# Designing a minibinder for a protein-tyrosine-phosphatase

The target, a protein-tyrosine-phosphatase from Actinomycetes: MRIMTVCLGNICRSPAAEAVLNRKLAEAGLDDVEVTSAGTSGEHVGARPHHLTREVGGELGYQFPTVGVQLSTDLVDDADLILVMDEANLADARRLATTDEQRDRIHLMGEFASDADSAGVREVPDPYGCPRPQFEEMYRQIEDAADGVVAAIRDGRL

The starting binder, a 73-residue miniprotein: GVGTERMTEEESEALSDEQLEKLLREIPKKIAKYRERLRQDPNDEDAQELLAFFQETYADFMREYERHQRRNQ

The two are predicted to dock like this:
């Protein structure tokens, strides 16, 4: 199973989601699930993740082998599941899909948050240009939603 | 500025041949894009910064790819 996490730049939200999912999947014994990430923009192709993504994530024990890549029609075709961070990412990823089946594989990551049913589906806001507390909140949101993704895979709902 | 951060030499050394080949195909397209933006508006400071980033990053990845090729001989 191949999961791709997607945000705008592939330097903040999607590298964090990739790292978080890889750890939680390993902890759940789901070693046959691979997670990669991409951005809807090409502005950061070849770049390392944002320094606050790495600093906050590093304190939480995450590592970042991510190199920036731009989402393409081939990457959409190759993924079994695409997890986007906000509605703009969703629209952009869906424009690259060529079939309804591919579009149905694209979900807001916030759909899997623990309070999504009671409080509604929320975006993971872009923390770019914001101070450290917004990156800490990004990780809290992503870690919560990632638990929901792992549970859905275990339950056969994904 | 746009704040794009270059990979360190150590991080680049961890990239696979396949990753390097893909990046070396894609980065020239970005260089061409930002050269065109600068022709249309030479005072576009973001395009100036991104063009420099992609030119330097291409050179870094080409050097690393060449190191990988030598190791396989």
């Amino acid at each position: 199973m191949r999961i791709m996490t997607v945000c705008l730049g592939n330097i903040c939200r999607s590298p964090a989601a990739e790292a978080v999912l890889n750890r939680k999947l390993a902890e759940a014994g789901l070693d046959d699930v691979e997670v990669t990430s991409a951005g809807t923009s090409g502005e950061h192709v070849g770049a390392r993740p944002h320094h606050l993504t790495r600093e906050v994530g590093g304190e939480l024990g995450y590592q970042f082998p991510t190199v920036g890549v731009q989402l393409s029609t081939d990457l959409v075709d190759d993924a079994d599941l695409i997890l986007v961070m906000d509605e703009a990412n969703l629209a952009d990823a869906r424009r690259l899909a060529t079939t309804d089946e591919q579009r149905d594989r694209i979900h807001l990551m916030g759909e899997f948050a623990s309070d999504a049913d009671s409080a509604g589906v929320r975006e993971v806001p872009d923390p770019y240009g914001c101070p450290r507390p917004q990156f800490e909140e990004m990780y809290r949101q992503i870690e919560d939603a990632a638990d929901g993704v792992v549970a859905a895979i275990r339950d056969g709902r994904l | 500025g746009v704040g794009t951060e270059r990979m360190t030499e150590e991080e680049s050394e961890a990239l696979s041949d396949e990753q390097l080949e893909k990046l070396l195909r894609e980065i020239p397209k970005k260089i061409a894009k930002y050269r065109e933006r600068l022709r249309q508006d030479p005072n576009d400071e973001d395009a100036q910064e991104l063009l420099a980033f992609f030119q330097e990053t291409y050179a870094d990845f080409m050097r690393e790819y060449e190191r990988h090729q030598r190791r396989n001989q």

The site centres on the target's loop from G42 to H50, flanked by helix residues H51 and R54 and by further loop residues, including V67, Q70 and Y128. The binder meets it with its N-terminal loop and three helices.

All structures and outcomes here come from a prediction model rather than measurement, and real binding may differ. Each round mutates the parent sequence, meaning the best binder so far. Mutations are always in the binder, and target residues are marked as such.

## Round 1: T4→P/F54→H

T4, in the N-terminal loop, touches and hydrogen-bonds to target H44. F54, on helix 3, rests against target E43 and V45. Does T4→P/F54→H bring stronger predicted binding than the starting sequence?

Yes, stronger binding is predicted, and this becomes the parent sequence. P4 stays against target H44 without the hydrogen bond, while H54 touches target E43 and hydrogen-bonds to its backbone. A polar ring may suit this loop's exposed backbone, and proline may stiffen the binder, but their contributions cannot be separated.

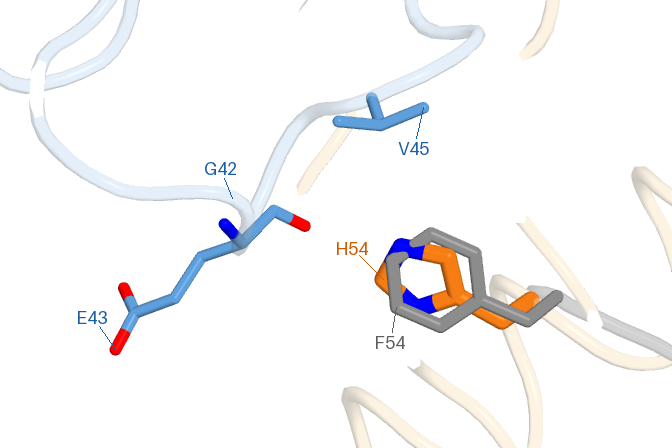
F54→H beside target G42, E43 and V45, with the old side chain gray, the new one orange and target residues blue. Throughout, dashed lines are the polar contacts of just the one model drawn; some don't hold up in repeat predictions, and the text doesn't count them.

## Round 2: E5→W/F61→Q

E5 lies against target R48, H50 and H51. It pairs backbones with that arginine, hydrogen-bonds to target H51 and forms a salt bridge with target R54. F61, on helix 3, covers target G46. How would binding shift with E5→W/F61→Q?

It would likely weaken sharply, and the model cannot place the binder reliably. Tryptophan cannot reproduce the acid's polar network, and glutamine offers glycine no flat ring, so either could be responsible.

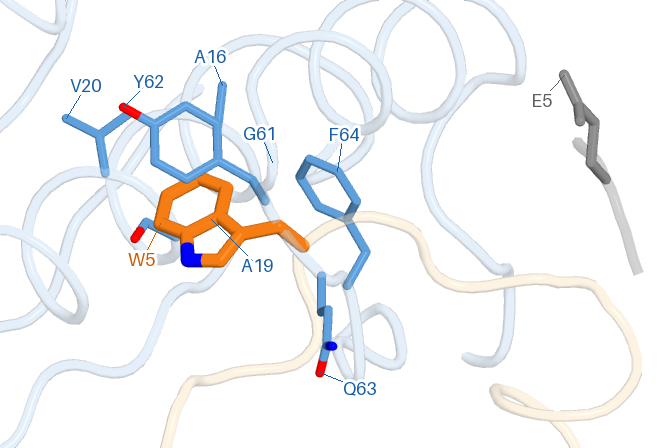
E5→W, overlaid on the earlier design's pose, with target residues including Y62, Q63 and F64.

## Round 3: P4→D/K30→R

P4 touches target H44. K30, on helix 2, lies against target G42 and hydrogen-bonds to target Q70. How does P4→D/K30→R rate as a change to predicted binding?

Very harmful, most likely, with no dependable binding arrangement emerging. Arginine preserves the charge but has a broader tip that may fit poorly, while aspartate adds charge and removes proline's rigidity.

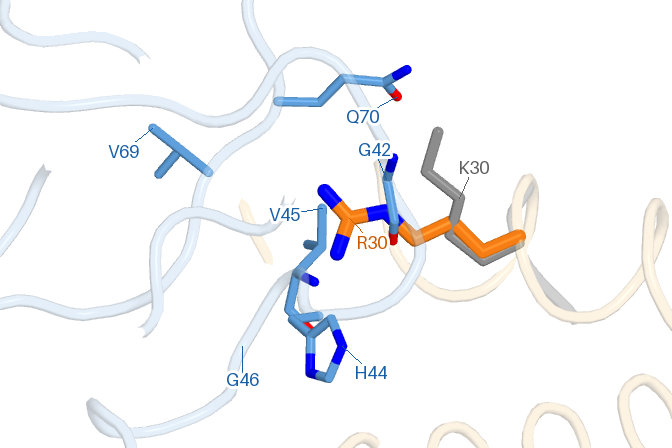
K30→R, superimposed on the earlier pose, near target G42, V45 and Q70.

## Round 4: E5→R/E11→R

E5 forms a salt bridge with target R54, and E11, on helix 1, forms one with target R48. Does E5→R/E11→R compromise binding relative to the parent sequence?

Yes, severely in the prediction, which leaves the binder's position uncertain. Reversing both charges would set arginines against arginines, probably turning attraction into repulsion.

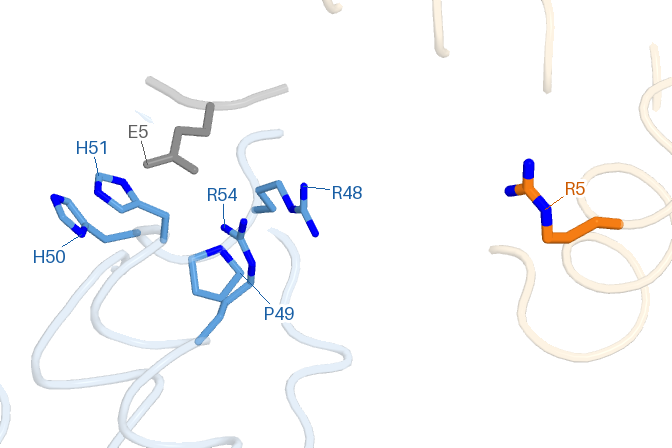
E5→R, placed in the earlier pose, beside target R48, H51 and R54.

## Round 5: E11→I/L50→R

E11 pairs with target R48, and L50, on helix 3, leans on target E43. If we introduce E11→I/L50→R, should we expect the binder to improve?

No, expect a steep decline, with no trustworthy model of the complex. Arginine might seem a natural partner for target E43, but any benefit fails to show. Isoleucine cannot form a salt bridge, which is one plausible cause.

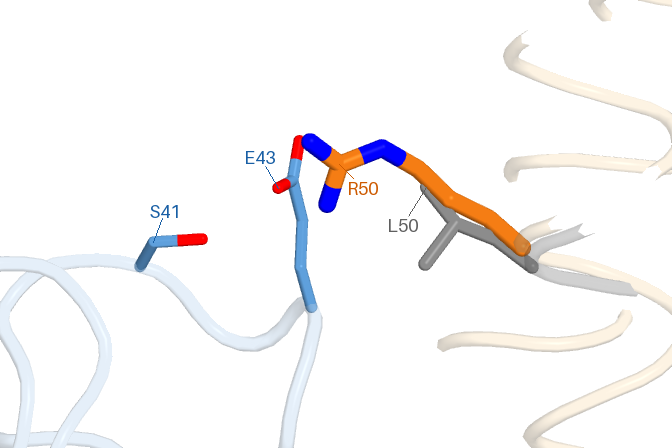
L50→R, overlaid on the earlier pose, near target S41 and E43.

## Round 6: T8→Q/L23→T

The loop residue T8 only grazes target R48, while L23, on helix 2, sits against target V67. Does T8→Q/L23→T give stronger predicted binding than the parent sequence?

No, predicted binding weakens greatly, and the binder finds no convincing placement. Threonine is shorter and more polar than leucine and may leave target V67 poorly covered. Losing T8 could also unsettle the start of helix 1.

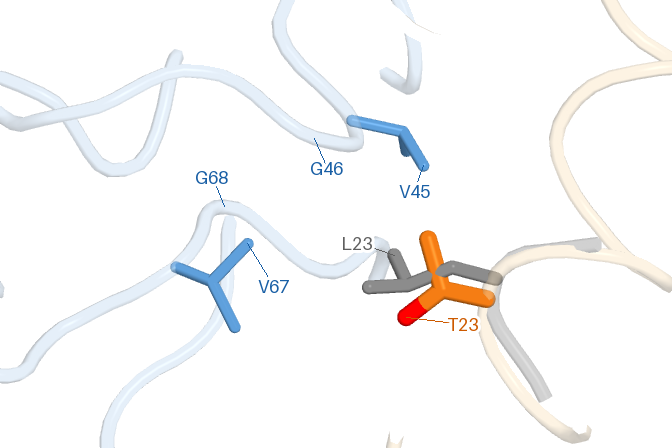
L23→T, set in the earlier pose, with target V45, G46, V67 and G68.

## Round 7: P4→T/L23→W

P4 rests on target H44, and L23 on target V67. How would binding shift if the binder took on P4→T/L23→W?

It would probably weaken a great deal, and the model settles on no clear complex. The starting binder docks with threonine at position 4, so suspicion falls mainly on tryptophan, which may be too bulky here.

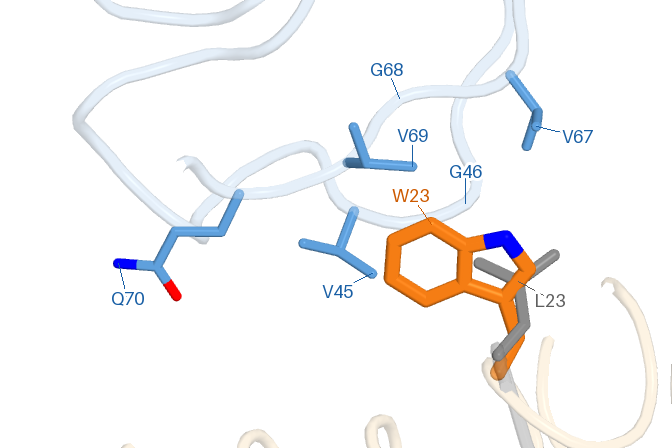
L23→W, superimposed on the earlier pose, near target V45, G46, V67 and Q70.

## Round 8: G3→H/M7→L

In the N-terminal loop, G3 brushes target H44 and Y128, while M7 lies against target R48 and V67. How does G3→H/M7→L rate for predicted binding?

Neutral, most likely, so the parent sequence stays. H3 only skims target Y128. L7 keeps methionine's partners and also reaches target A47, suggesting that either hydrophobic side chain can fill this space.

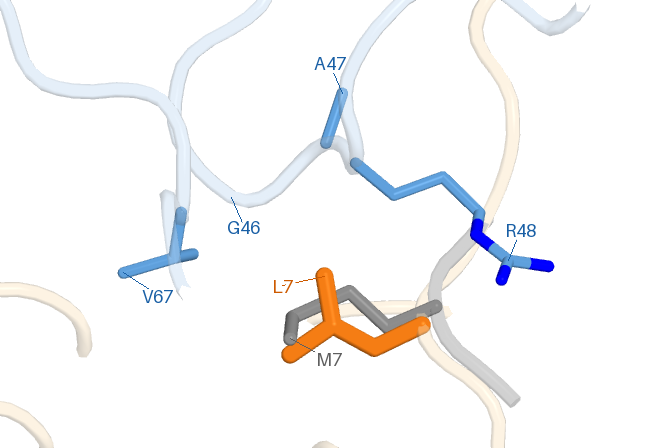
M7→L among target G46, A47, R48 and V67.

## Round 9: M7→L/T57→S

M7 contacts target R48 and V67, and T57, on helix 3, touches target G46. Does M7→L/T57→S compromise binding?

No, it is predicted to roughly match the parent sequence, which is retained. L7 again adds target A47 to its partners. S57 has no lasting contact, and binder H54 stops packing against target E43. Those losses seem minor, unless leucine offsets them.

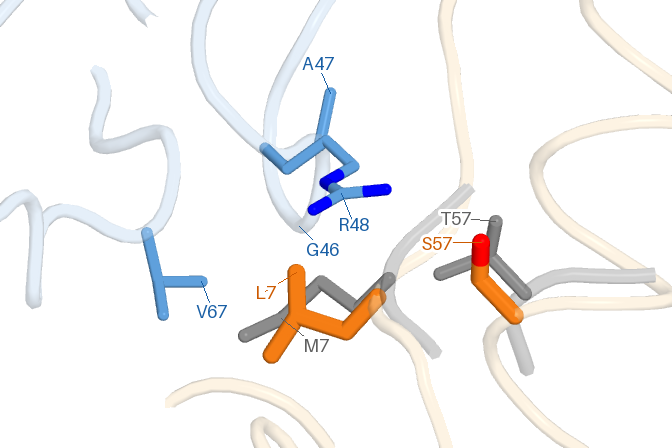
M7→L/T57→S with target G46, A47, R48 and V67.

## Round 10: G1→Q/E5→Q

G1 lightly touches target Y128. E5 engages target R48, H50, H51 and R54. Should we expect G1→Q/E5→Q to improve the binder?

No, expect a decline. Q1 remains peripheral. Q5 keeps the backbone pairing and the hydrogen bonds to target H51, but loses its packing against both histidines and holds target R54 by a hydrogen bond instead of a salt bridge. Since glutamine has nearly glutamate's shape, the missing charge is the likely cause.

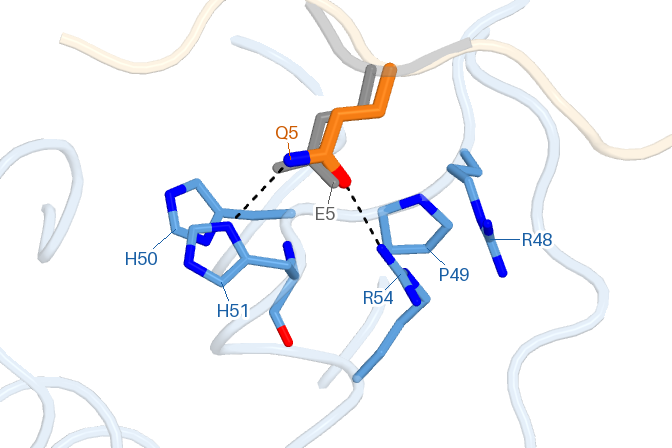
E5→Q beside target R48, H50, H51 and R54.

## Round 11: K30→Q/M62→L

K30 touches target G42 and hydrogen-bonds to target Q70. M62, on helix 3, has no consistent target contact. Does K30→Q/M62→L bring stronger predicted binding?

Yes, stronger binding is predicted, and both mutations enter the parent sequence. Q30 stays against target G42 but drops the hydrogen bond, L62 likewise makes no regular contact, and binder H54 loses its packing on target E43. The contacts do not explain the gain, which might arise within the binder's own fold.

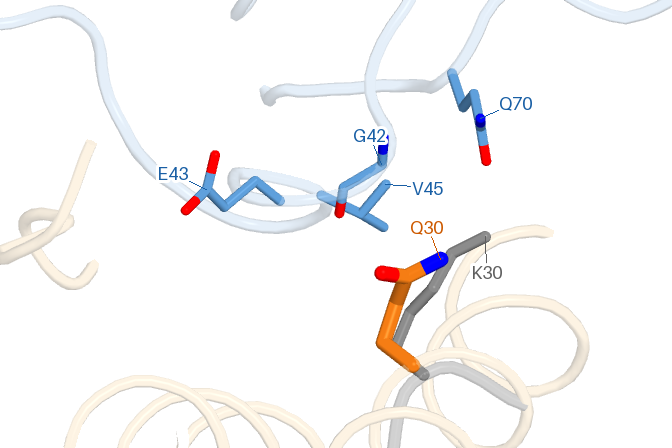
K30→Q near target G42, E43, V45 and Q70.

## Round 12: R6→Y/L15→M

R6 makes only glancing contact with target R48. L15, in the loop after helix 1, sits on target V67. How would binding shift with R6→Y/L15→M?

It would likely weaken. Y6 is just as marginal, and M15 still meets target V67, so the contacts offer no clear reason. Methionine's greater flexibility may make for a looser fit.

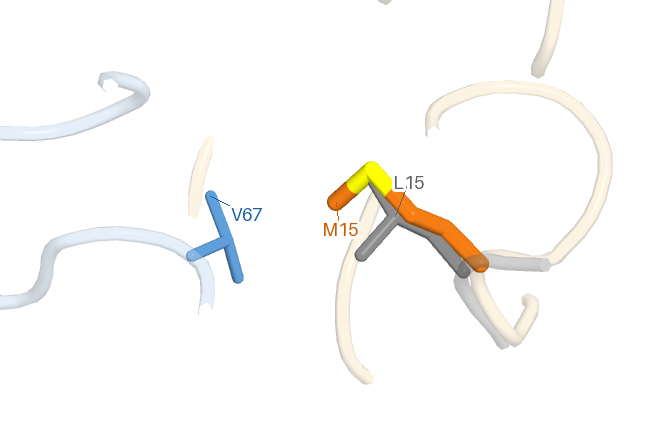
L15→M next to target V67.

## Round 13: E11→Y/F61→L

E11 forms the salt bridge with target R48, and F61 lies over target G46. How does E11→Y/F61→L rate as a change to predicted binding?

Very harmful, most likely, leaving no reliable docking. Tyrosine lacks the charge to pair with arginine, and leucine, though hydrophobic, lacks a flat face to lay against glycine. Either loss could matter.

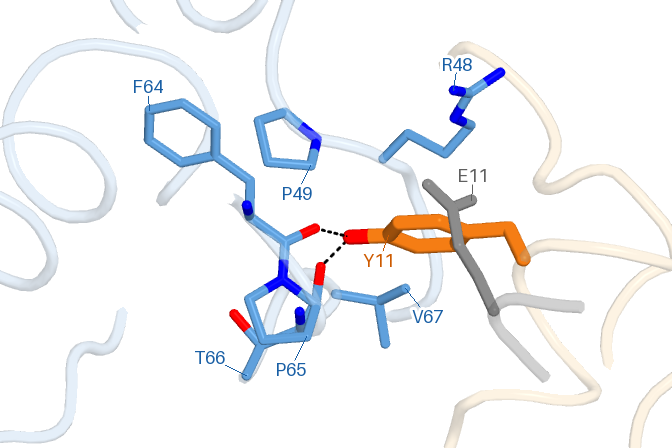
E11→Y with target R48, P49, F64 and V67.

## Round 14: E5→Q/E11→L

E5 and E11 pair with target R54 and R48, respectively. Does E5→Q/E11→L compromise binding relative to the parent sequence?

Yes, heavily, according to the model, and the binder adopts a different pose. Q5 has no stable contact, and L11 merely brushes target V69. Q5 stays in place in round 10, where E11 is present, which suggests that the two acids together fix the binder's orientation.

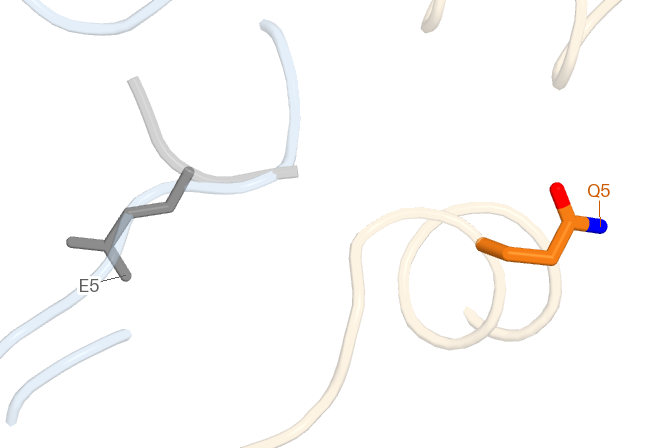
E5→Q, with the old binder overlaid on the new pose and no target residue near enough to draw.

## Round 15: R6→Q/T8→L

R6 and T8 both sit at the fringe of target R48. If we introduce R6→Q/T8→L, should we expect an improvement?

No, expect a large decline, with the binder's placement unresolved. Such faint contacts cannot explain it. Threonine just before a helix often caps it, so a structural role for T8 would fit both this round and round 6, though neither isolates it.

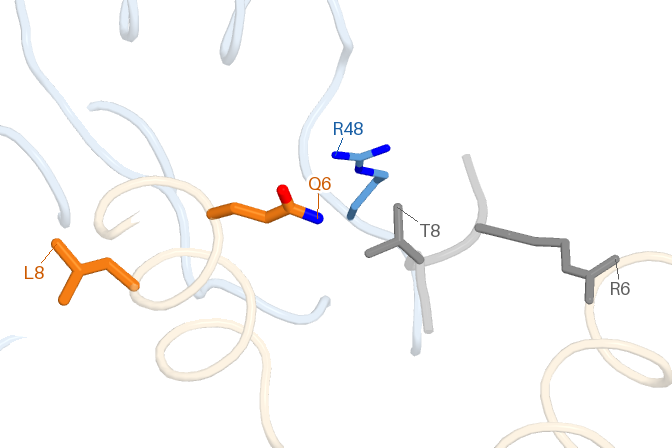
R6→Q/T8→L, placed in the earlier pose, beside target R48.

## Round 16: P4→I/H54→Y

P4 touches target H44. H54 hydrogen-bonds to the backbone of target E43 and rests on target V45. Does P4→I/H54→Y give stronger predicted binding?

No, predicted binding weakens greatly. I4 touches target H44 and A47, and Y54 hydrogen-bonds to the backbone of target E43, H44 and V45. Elsewhere, however, binder E5, Q30 and L50 lose their packing against target H50, G42 and E43, respectively. The larger side chains may gain local contacts by disturbing the wider fit.

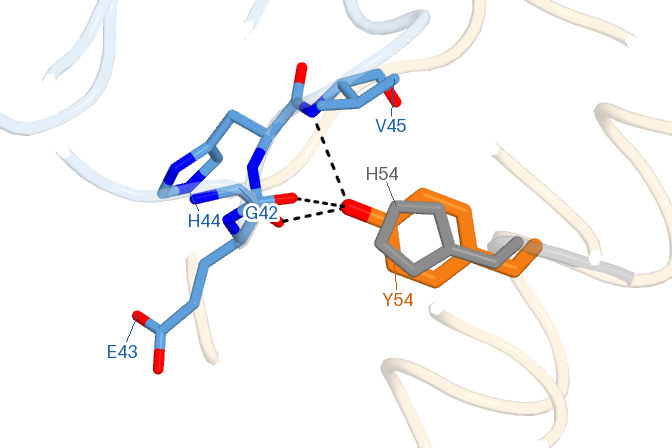
H54→Y along target G42, E43, H44 and V45.

## Round 17: Y34→F/L50→Y

Y34, on helix 2, just reaches target E43, and L50 lies against the same residue. How would binding shift if the binder took on Y34→F/L50→Y?

It would probably strengthen, and this becomes the parent sequence. F34 now packs against target E43. Y50 touches target E43 and H44 and hydrogen-bonds to the histidine, while binder P4 loosens its contact there. The rings plausibly enclose the glutamate's carbon chain, with tyrosine's hydroxyl adding a polar link, though neither mutation is tested alone.

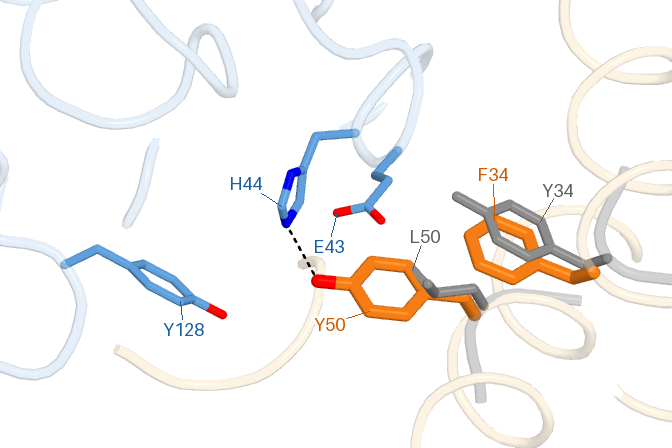
Y34→F/L50→Y with target E43, H44 and Y128.

## Round 18: P4→E/Y50→H

P4 now only grazes target H44, while Y50 contacts target E43 and hydrogen-bonds to target H44. How does P4→E/Y50→H rate for predicted binding?

Very harmful, most likely. E4 touches and hydrogen-bonds to target H44, and the binder's new H50 does the same with target E43. Binder E5 gains a salt bridge to target R48 but loses its packing on target H50 and its bond to the backbone of target H51. Binder V2 also leaves target H51, and binder D46 approaches the like-charged target E43. Repulsion and a shifted N-terminal loop probably outweigh the new bonds.

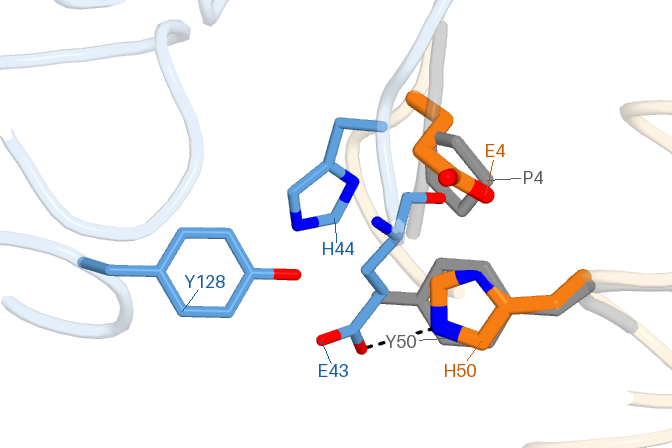
P4→E/Y50→H near target E43, H44 and Y128.

## Round 19: E5→K/F34→H

E5 holds its network with target R48, H50, H51 and R54, and F34 rests on target E43. Does E5→K/F34→H compromise binding?

Yes, it is predicted to compromise it badly. K5 retains only the backbone pairing and packing with target R48, and H34 makes no persistent contact. Binder P4 regains target H44, and binder H54 moves its backbone hydrogen bond from target E43 to V45 while its packing shifts the opposite way. A positive charge facing target R54 is a likely culprit, perhaps compounded by losing F34's contact.

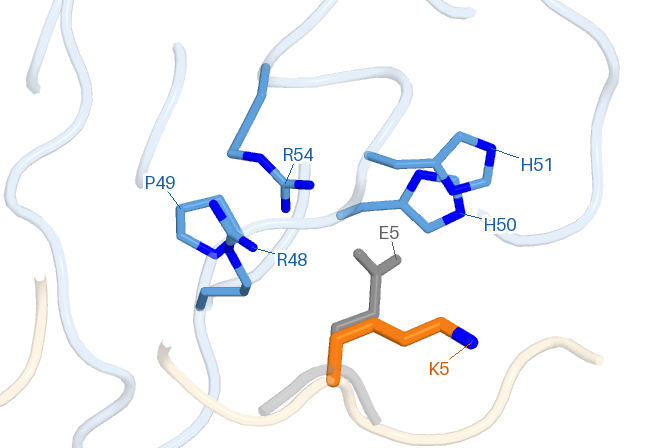
E5→K beside target R48, H50, H51 and R54.

## The resulting binder

The best design overall comes from round 17: GVGPERMTEEESEALSDEQLEKLLREIPKQIAKFRERLRQDPNDEDAQEYLAFHQETYADFLREYERHQRRNQ

It carries T4→P/K30→Q/Y34→F/L50→Y/F54→H/M62→L. Its predicted binding is far better than that of the starting sequence, and its interface is modelled with confidence.

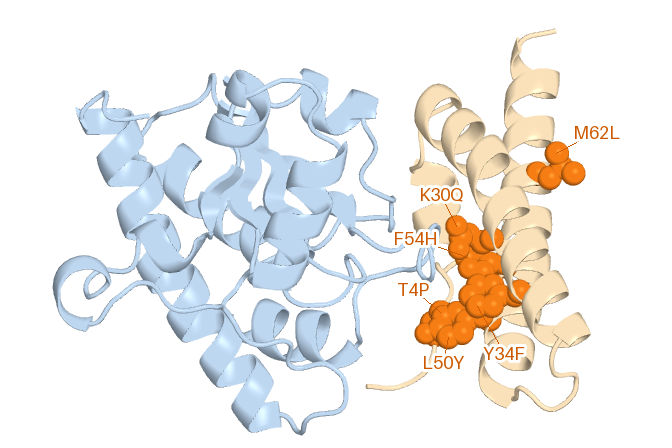
The whole final complex, with the target pale blue, the binder pale orange and side chains that differ from the start as orange spheres.

## What this target wants from a binder

Because mutations come in pairs, preferences at single positions are inferences. Most consistently, the predictions favor glutamates at binder positions 5 and 11. E5 engages target H51 and R54 and pairs backbones with target R48, whose side chain meets E11. Every variant that replaces either acid fares worse.

Around target V67, they favor medium-sized hydrophobic side chains: methionine or leucine at binder position 7, and leucine at 15 and 23. Along the target's G42 to A47 stretch, they favor rings. Binder F34 and Y50 meet target E43, with the tyrosine also bonding to target H44, and binder H54 bonds to the loop's backbone. Binder F61 covers target G46, while binder F53, never varied, covers target A47. The best design also has Q30 against target G42 and V2's backbone bonded to target Y128.

The predictions argue against positive charges facing the target's arginines, acids near target E43, and large size changes at binder position 23. They also favor keeping proline at binder position 4 and leaving R6 and T8 alone, despite their slight contacts. Above all, they favor an intact overall fit over extra hydrogen bonds gained at its expense.